Student: The target is a C4-type zinc ribbon domain-containing protein from unclassified Verrucomicrobiota: MSTIVNDLFALQQILARGDSAPAAKMALIQPLRERVPPAILAHFLRSLACGRRGVSLVRHGVCSECHIRVARATIHSLARPTDLHLCESCGAFLMLAPEEMPEAVPAPTPLAPAGPRRRGRPATLVVA

The starting antibody Fv is: VH: QVQLQQSRAELARPGASVKMSCKASGYTFTRNSMQWVKQRPGQALEWIGYISPATGSTKNNQKFKDKATLTADKSSSTAYMQLSSLTSDDSAVYYCARGRYVIDYWGQGTTLTVSS VL: DIVLTQSPAILSVTPGDSVSLSCRASQSVYFTLHWYQQRSHESPRLLITYISLRFSGIPSRFSGNGSGTDFTLNINSVETEDFGMYFCQQDLQSPPTFGGGTKLEIK

Predicted starting complex, target first:
């Protein structure tokens, strides 16, 4: 997950520690900054300047910075390493909390005990 | 709507101690840090230190480590700074200022005069 | 400690003039440089953060640029409420430090 949002999250952690960040972590500021497009970095930094997180974790469908529900389509998109998403309410970049990330498709036997129930519908999403 | 209301001006004698307050409103006190800054005429602003109200964790500029003690009371949303062993060099305006990442809002300042 | 040197110490101008205030760091502060305004008998207020980002409510006549060790605050067409002190500040390294300030005064 080496994405722009992960780089912003790392930068946020470093910038919040004004008291004793080791020199090795301070040396990461420049490389992390250079990997982020300027317009995206500017939006992120404006949030920090207002005392808000620039990156917000989403747990249980909710933005952890403003506590407003995130649209389901957006949550679905957060599970994929693709585009950036902003909270529509507070403007923070959204990142799915690690414990909410889907692993590889749970194919083996999550419901094995239930036995192979015939799924009449293609629903099954079967479409798989 | 963020406001930082500081305590009244102080007059003290050399060797005494004073404790100043900074009452915060308009934001969640425990979700930000409180900074303290000294201003004397003709000198640069000097950072004294900060406190995290959520944890009580503090950090002082080494220059002020034996001079300033920072505390906070979550229940009243108030930060405090105590200055000890006062000398005439401690005469200044002292600001509290909010800033987890960037110092963005400042209190009105508390003037301390140390007079022998 | 990182030293920030501001120049000039005093800048006398007529309203409508455009000015540039300099801040030089003793070592690189990357992009963690901020500018504050302090009018007479007031507390400081944040103008520009992270070199060039205007804080909320700050007029567009204020702008900032620079990198590394050399930074500039620009005021395009000075207005009467702009007179006062201007400070730069770094927070790359603890302790955060401020420049000595530039006084902008009416000519």
């Amino acid at each position: 997950m080496s994405t722009i949002v992960n780089d912003l999250f790392a930068l946020q952690q470093i910038l919040a520690r004004g008291d004793s960040a080791p020199a090795a972590k301070m040396a990461l500021i420049q490389p992390l900054r250079e990997r982020v497009p300027p317009a995206i970095l500017a939006h992120f930094l404006r949030s920090l300047a207002c005392g808000r997180r620039g990156v917000s974790l989403v747990r249980h469908g909710v933005c952890s910075e403003c506590h407003i529900r995130v649209a389901r389509a957006t949550i679905h998109s957060l599970a994929r390493p693709t585009d950036l998403h902003l909270c529509e309410s507070c403007g923070a970049f959204l990142m799915l909390a690690p414990e909410e990330m889907p692993e590889a498709v749970p194919a083996p036997t999550p419901l094995a005990p239930a036995g192979p129930r015939r799924r009449g519908r293609p629903a099954t999403l079967v479409v798989a | 709507q963020v406001q930082l209301q500081q305590s009244r001006a102080e007059l003290a004698r050399p060797g005494a101690s004073v404790k100043m307050s900074c009452k915060a409103s308009g934001y969640t006190f425990t979700r930000n840090s409180m900074q303290w800054v000294k201003q004397r005429p003709g000198q640069a602003l000097e950072w004294i230190g900060y406190i995290s109200p959520a944890t009580g964790s503090t950090k002082n500029n080494q220059k002020f480590k034996d001079k300033a003690t920072l505390t906070a009371d979550k229940s009243s949303s108030t930060a405090y700074m105590q200055l000890s062993s006062l000398t005439s060099d401690d005469s200044a305006v002292y600001y509290c200022a909010r800033g987890r990442y960037v110092i963005d809002y400042w209190g009105q300042g508390t003037t301390l005069t140390v007079s022998s | 400690d990182i030293v920030l040197t501001q120049s000039p110490a005093i800048l006398s101008v007529t309203p409508g003039d455009s000015v540039s205030l300099s801040c030089r760091a003793s070592q690189s502060v990357y992009f963690t440089l901020h500018w504050y305004q302090q009018r007479s008998h007031e507390s400081p207020r944040l103008l520009i953060t992270y070199i060039s980002l205007r804080f909320s409510g700050i007029p567009s006549r204020f702008s900032g640029n620079g990198s590394g060790t050399d930074f500039t605050l620009n005021i395009n067409s000075v207005e009467t409420e702009d007179f006062g002190m201007y400070f730069c500040q770094q927070d790359l390294q603890s302790p955060p430090t401020f420049g000595g300030g530039t006084k902008l005064e009416i000519k």

How does it sit?

Tutor: All structures and outcomes here are model predictions, untested by experiment. Binder residues carry VH or VL and are numbered sequentially along each chain; the rest are the target's. VH Tyr101 lies against helical residues Gln12, Leu15, Ala16 and Leu48. VL Phe31 meets Ile29 and Leu45, while VH Arg31 forms a salt bridge with Glu65.

Student: VL Leu53 rests against Ala42, Leu45 and Arg46. Is VL p.Leu53Ile favourable for binding?

Tutor: It is predicted to be neutral, so the start remains the working design. Isoleucine loses Ala42 but keeps Leu45 and Arg46, and seems similarly suited to this nonpolar patch.

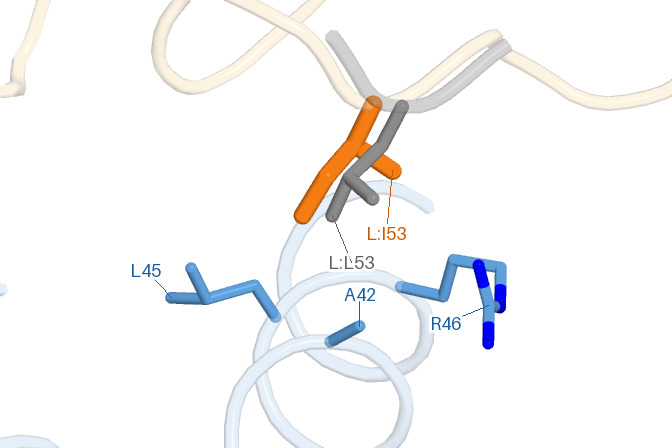
VL p.Leu53Ile near Ala42, Leu45 and Arg46, with the old side chain gray, the new one orange and target residues blue. Only one of the repeated predictions is pictured each time, with dashes for its possible hydrogen bonds; the discussion ignores those that don't recur across predictions.

Student: At the same position, what's the effect of VL p.Leu53Arg?

Tutor: Strongly negative in the prediction, with no reliable placement, so it is dropped. A positive charge probably fits poorly beside Leu45 and the like-charged Arg46.

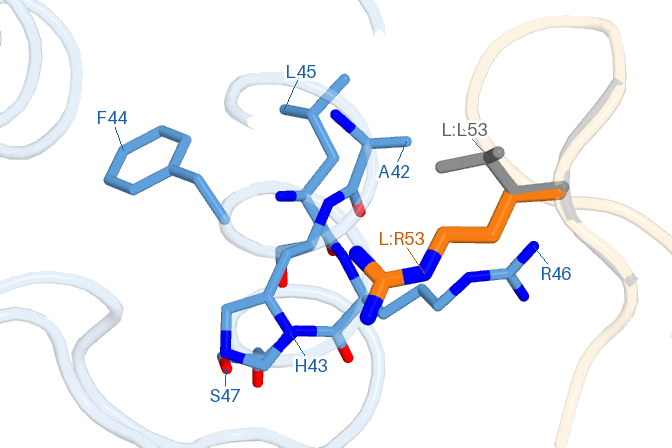
VL p.Leu53Arg, overlaid on the earlier pose, near Ala42, Leu45 and Arg46.

Student: VH Tyr101 touches Gln12, Leu15, Ala16 and Leu48, and the VL Arg54 backbone hydrogen-bonds to Arg46. Weaker or stronger with VH p.Tyr101Ile and VL p.Arg54Asp?

Tutor: Predicted to be much weaker, and discarded. The binding arrangement becomes uncertain. Losing the broad ring may matter, but this trial cannot separate the substitutions.

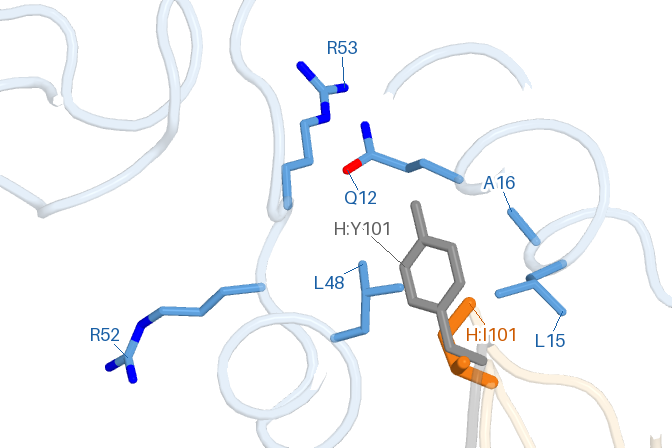
VH p.Tyr101Ile with Gln12, Leu15, Ala16 and Leu48.

Student: VH Tyr50 grazes Asp19, VL Arg54 bonds to Arg46, VL Phe55 contacts Cys50, and VL Leu92 brushes Met26. Would VH p.Tyr50Gln with VL p.Arg54Pro, p.Phe55Leu and p.Leu92Tyr disrupt binding?

Tutor: No, modelled binding looks undisturbed, and the working design stays. VL Tyr92 lies against and hydrogen-bonds to Pro22 and Lys25, and VH Gln50 reaches Arg17. VL Pro54 and VL Leu55 make only faint contact, so gains and losses may cancel.

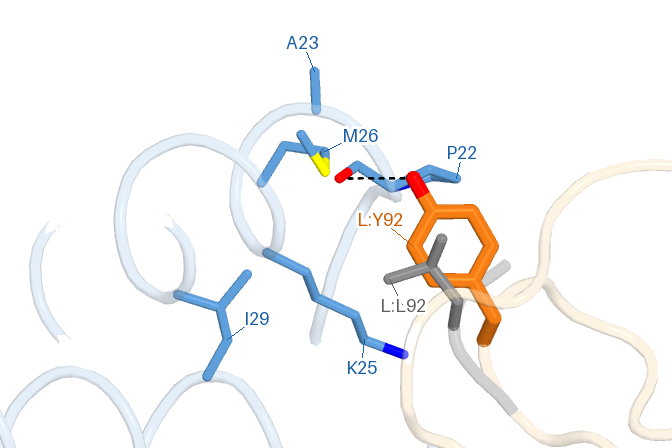
VL p.Leu92Tyr with Pro22, Lys25 and Met26.

Student: VL Phe31 covers Ile29 and Leu45, while VL Ser94 skims Gly18 and Asp19. Could VL p.Phe31Thr with p.Ser94His give a tighter hold?

Tutor: No, the predicted hold is far looser, with no dependable pose, and neither is kept. Small, polar threonine probably cannot replace the ring, though the histidine may contribute.

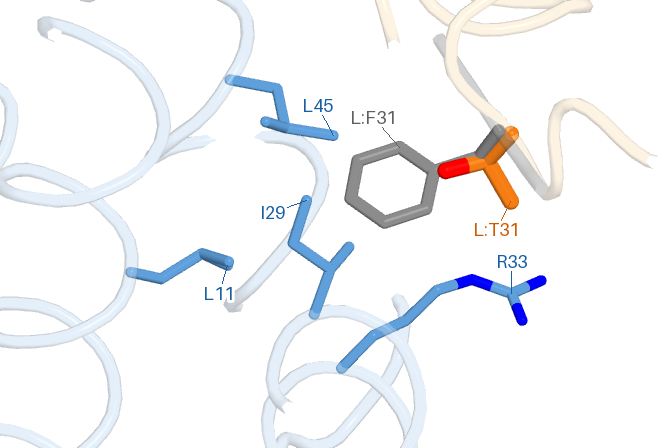
VL p.Phe31Thr, overlaid on the earlier pose, near Ile29, Arg33 and Leu45.

Student: VL Thr32 just reaches Leu15. Is VL p.Thr32Tyr favourable?

Tutor: No, it is predicted to be highly unfavourable and is rejected. No convincing complex emerges, perhaps because tyrosine is too bulky for this space.

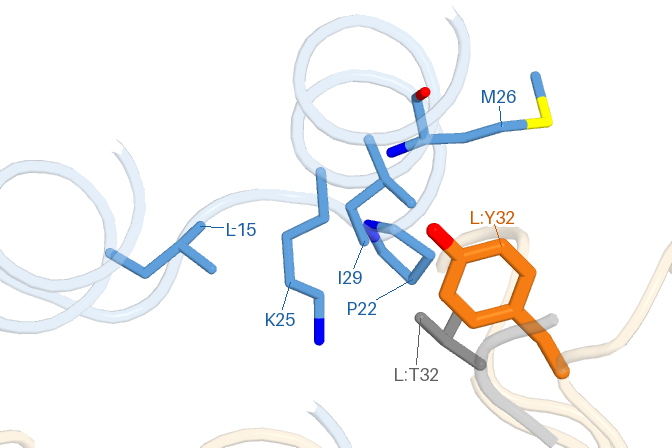
VL p.Thr32Tyr with Leu15, Lys25 and Ile29.

Student: VH Gly99 has no consistent target contact. What's the effect of VH p.Gly99Arg?

Tutor: Positive in the model, and it enters the working design. Arginine hydrogen-bonds to the backbone of Leu15 and Ala16, plausibly suiting exposed carbonyls at a helix end. VH Arg100 gains bonds to Gly51 and Glu65, and VL Tyr30 meets Ile29, although contacts with His67, Cys50 and Ala49 are lost.

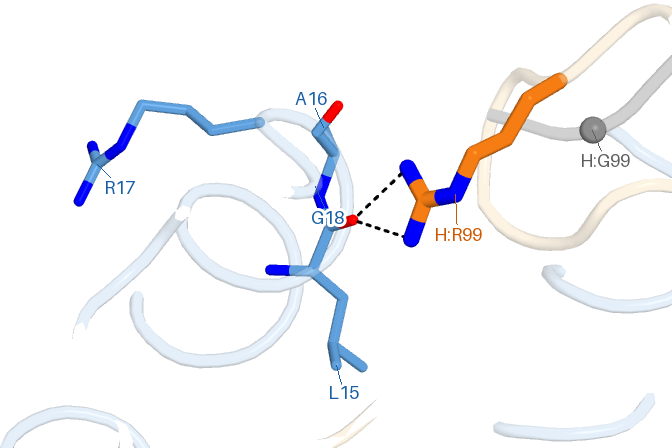
VH p.Gly99Arg with Leu15, Ala16, Arg17 and Gly18.

Student: Back to VL Phe31, against Ile29 and Leu45. Weaker or stronger with VL p.Phe31Val?

Tutor: Weaker, by prediction, so phenylalanine stays. Valine retains Leu45 but appears too short to reach Ile29 as well. VH bonds to Ala16, Asp19 and Glu65 also disappear.

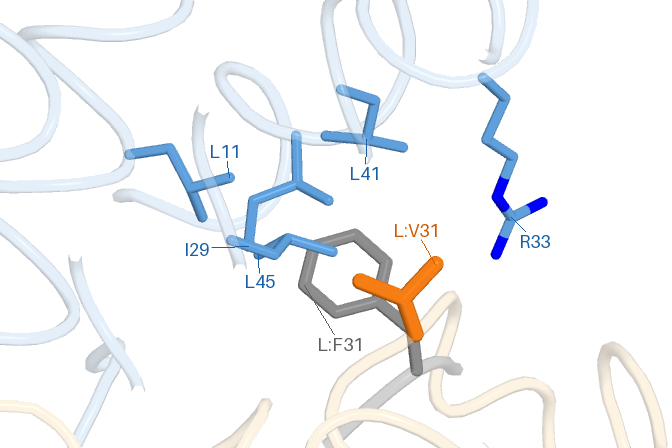
VL p.Phe31Val with Ile29, Arg33 and Leu45.

Student: VH Val102 grazes Leu48 and Ala49, and VL Leu53 contacts Leu45 and Arg46. VL Leu92 now meets Pro22 and Lys25, and VL Gln93 meets Pro22. Would VH p.Val102Ile with VL p.Leu53Ile, p.Leu92Phe and p.Gln93Ser disrupt binding?

Tutor: No, they enhance predicted binding, and all are carried forward. VH Ile102 settles against Ala49 and VL Phe92 adds Met26, while the other two positions keep their partners. Fuller nonpolar contact may explain the gain, but no single substitution can take the credit.

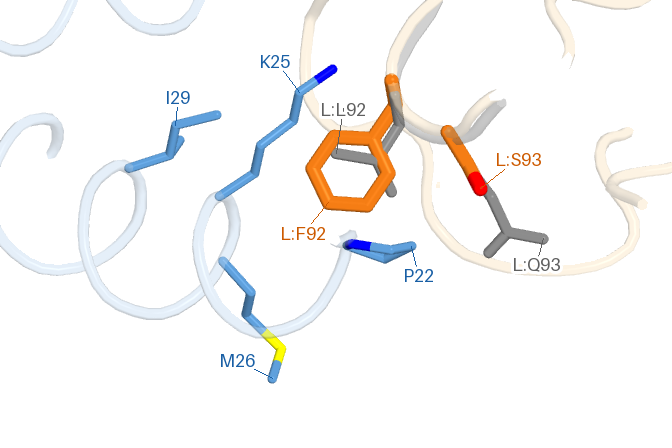
VL p.Leu92Phe and p.Gln93Ser with Pro22, Lys25 and Met26.

Student: VH Tyr50 brushes Asp19, and VH Tyr101 has its original partners. VL Tyr30 contacts Met26 and Ile29 and hydrogen-bonds to Gln30; VL Ile53 meets Leu45 and Arg46. Could VH p.Tyr50Asn and p.Tyr101Phe with VL p.Tyr30Lys and p.Ile53Phe tighten the hold?

Tutor: No, the computed hold is much looser, and the set is dropped. VH Phe101 trades Leu15 for Gly51, Arg52 and Arg53, and VL Phe53 adds Ala42. VL Lys30 loses Gln30, and VH contacts with Asp19 vanish. Lost polar interactions may matter, but the cause is not isolated.

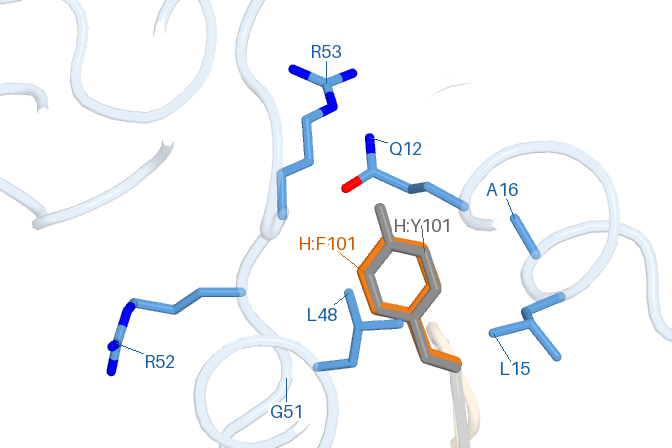
VH p.Tyr101Phe with Leu15, Leu48, Gly51, Arg52 and Arg53.

Student: VH Lys59 touches Asp19, and VH Arg99 bonds to the Leu15 and Ala16 backbone. Is VH p.Lys59Asn with p.Arg99Tyr favourable?

Tutor: No, the prediction is unfavourable, so both are left out. VH Asn59 still touches Asp19; VH Tyr99 keeps the Leu15 bond and meets Gly18, but loses the Ala16 bond. Either that loss or the removal of positive charge near Asp19 could be responsible.

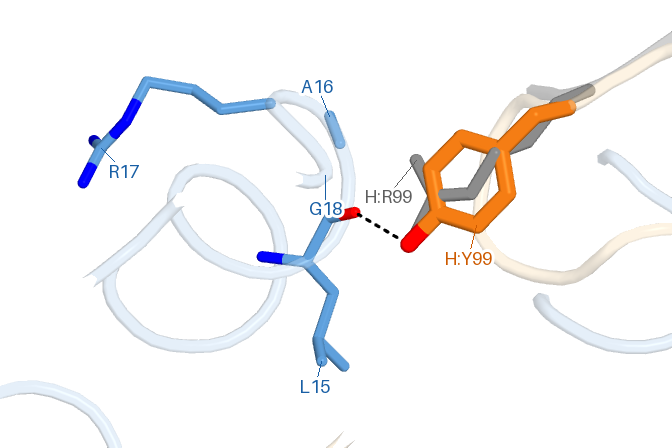
VH p.Arg99Tyr with Leu15, Ala16 and Gly18.

Student: VH Arg100 bonds to the Gly51 backbone and pairs with Glu65, close to the like-charged Arg53. What's the effect of VH p.Arg100Lys?

Tutor: Neutral in the model, so arginine remains. Lysine only skims Leu15, Ala16 and Gly51, and VL Phe92 loses Met26. The contacts don't readily explain the tie, but the salt bridge seems dispensable.

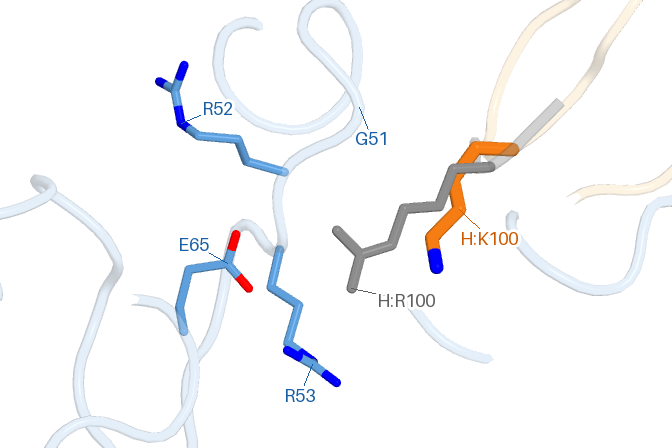
VH p.Arg100Lys with Gly51, Arg53 and Glu65.

Student: VH Tyr101 still lies against Gln12, Leu15, Ala16 and Leu48. Weaker or stronger with VH p.Tyr101Asp?

Tutor: Predicted to be far weaker, without a credible pose, so tyrosine stays. A short, charged side chain probably cannot cover this largely nonpolar surface.

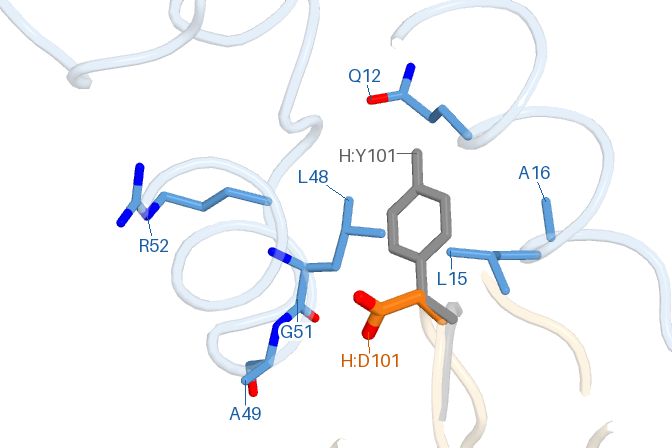
VH p.Tyr101Asp, overlaid on the earlier pose, near Gln12, Leu15, Ala16 and Leu48.

Student: VH Ser33 has no lasting target contact, and VL Thr32 grazes Leu15. Would VH p.Ser33Asp with VL p.Thr32Leu disrupt binding?

Tutor: No, predicted binding improves, and both are kept. VH Asp33 just reaches Ala16, while VL Leu32 nestles against Leu15 and Ile29. Leucine may fill a space too tight for tyrosine, though its effect is not isolated.

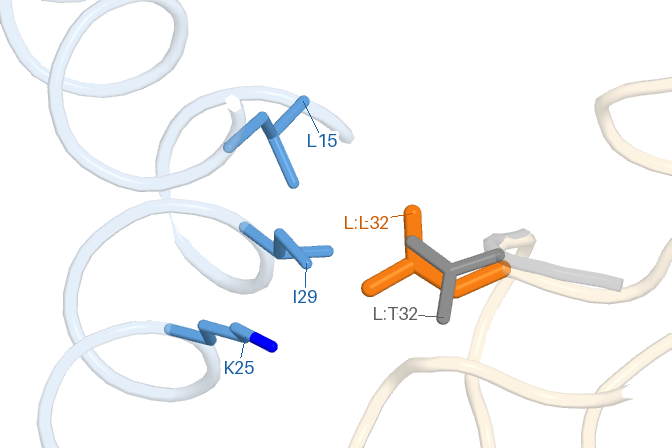
VL p.Thr32Leu with Leu15, Lys25 and Ile29.

Student: Which design is best overall?

Tutor: This last one, predicted to bind far better than the start, with a confidently modelled interface. It carries VH p.Ser33Asp, p.Gly99Arg and p.Val102Ile, plus VL p.Thr32Leu, p.Leu53Ile, p.Leu92Phe and p.Gln93Ser: VH: QVQLQQSRAELARPGASVKMSCKASGYTFTRNDMQWVKQRPGQALEWIGYISPATGSTKNNQKFKDKATLTADKSSSTAYMQLSSLTSDDSAVYYCARRRYIIDYWGQGTTLTVSS VL: DIVLTQSPAILSVTPGDSVSLSCRASQSVYFLLHWYQQRSHESPRLLITYISIRFSGIPSRFSGNGSGTDFTLNINSVETEDFGMYFCQQDFSSPPTFGGGTKLEIK

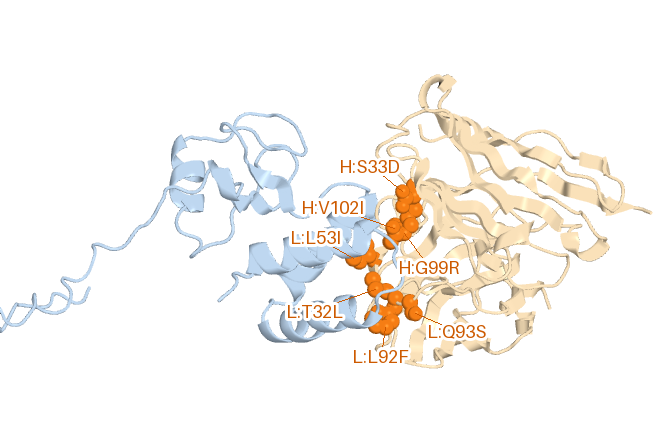
The final complex, with the target pale blue, the binder pale orange and changed side chains as orange spheres.

Student: What does this target want from a binder?

Tutor: The predictions favour nonpolar coverage of its helices: tyrosine at VH 101 against Leu15 and Leu48, phenylalanine at VL 31 across Ile29 and Leu45, and leucine or isoleucine at VL 53. They also favour arginine at VH 99, bonding to the Leu15 and Ala16 backbone. VL Leu32, VL Phe92 and VH Ile102 add nonpolar contact, though each is supported only in combination. VH 100 tolerates arginine or lysine. The models argue against aspartate at VH 101, arginine at VL 53, a small side chain at VL 31 and bulky tyrosine at VL 32.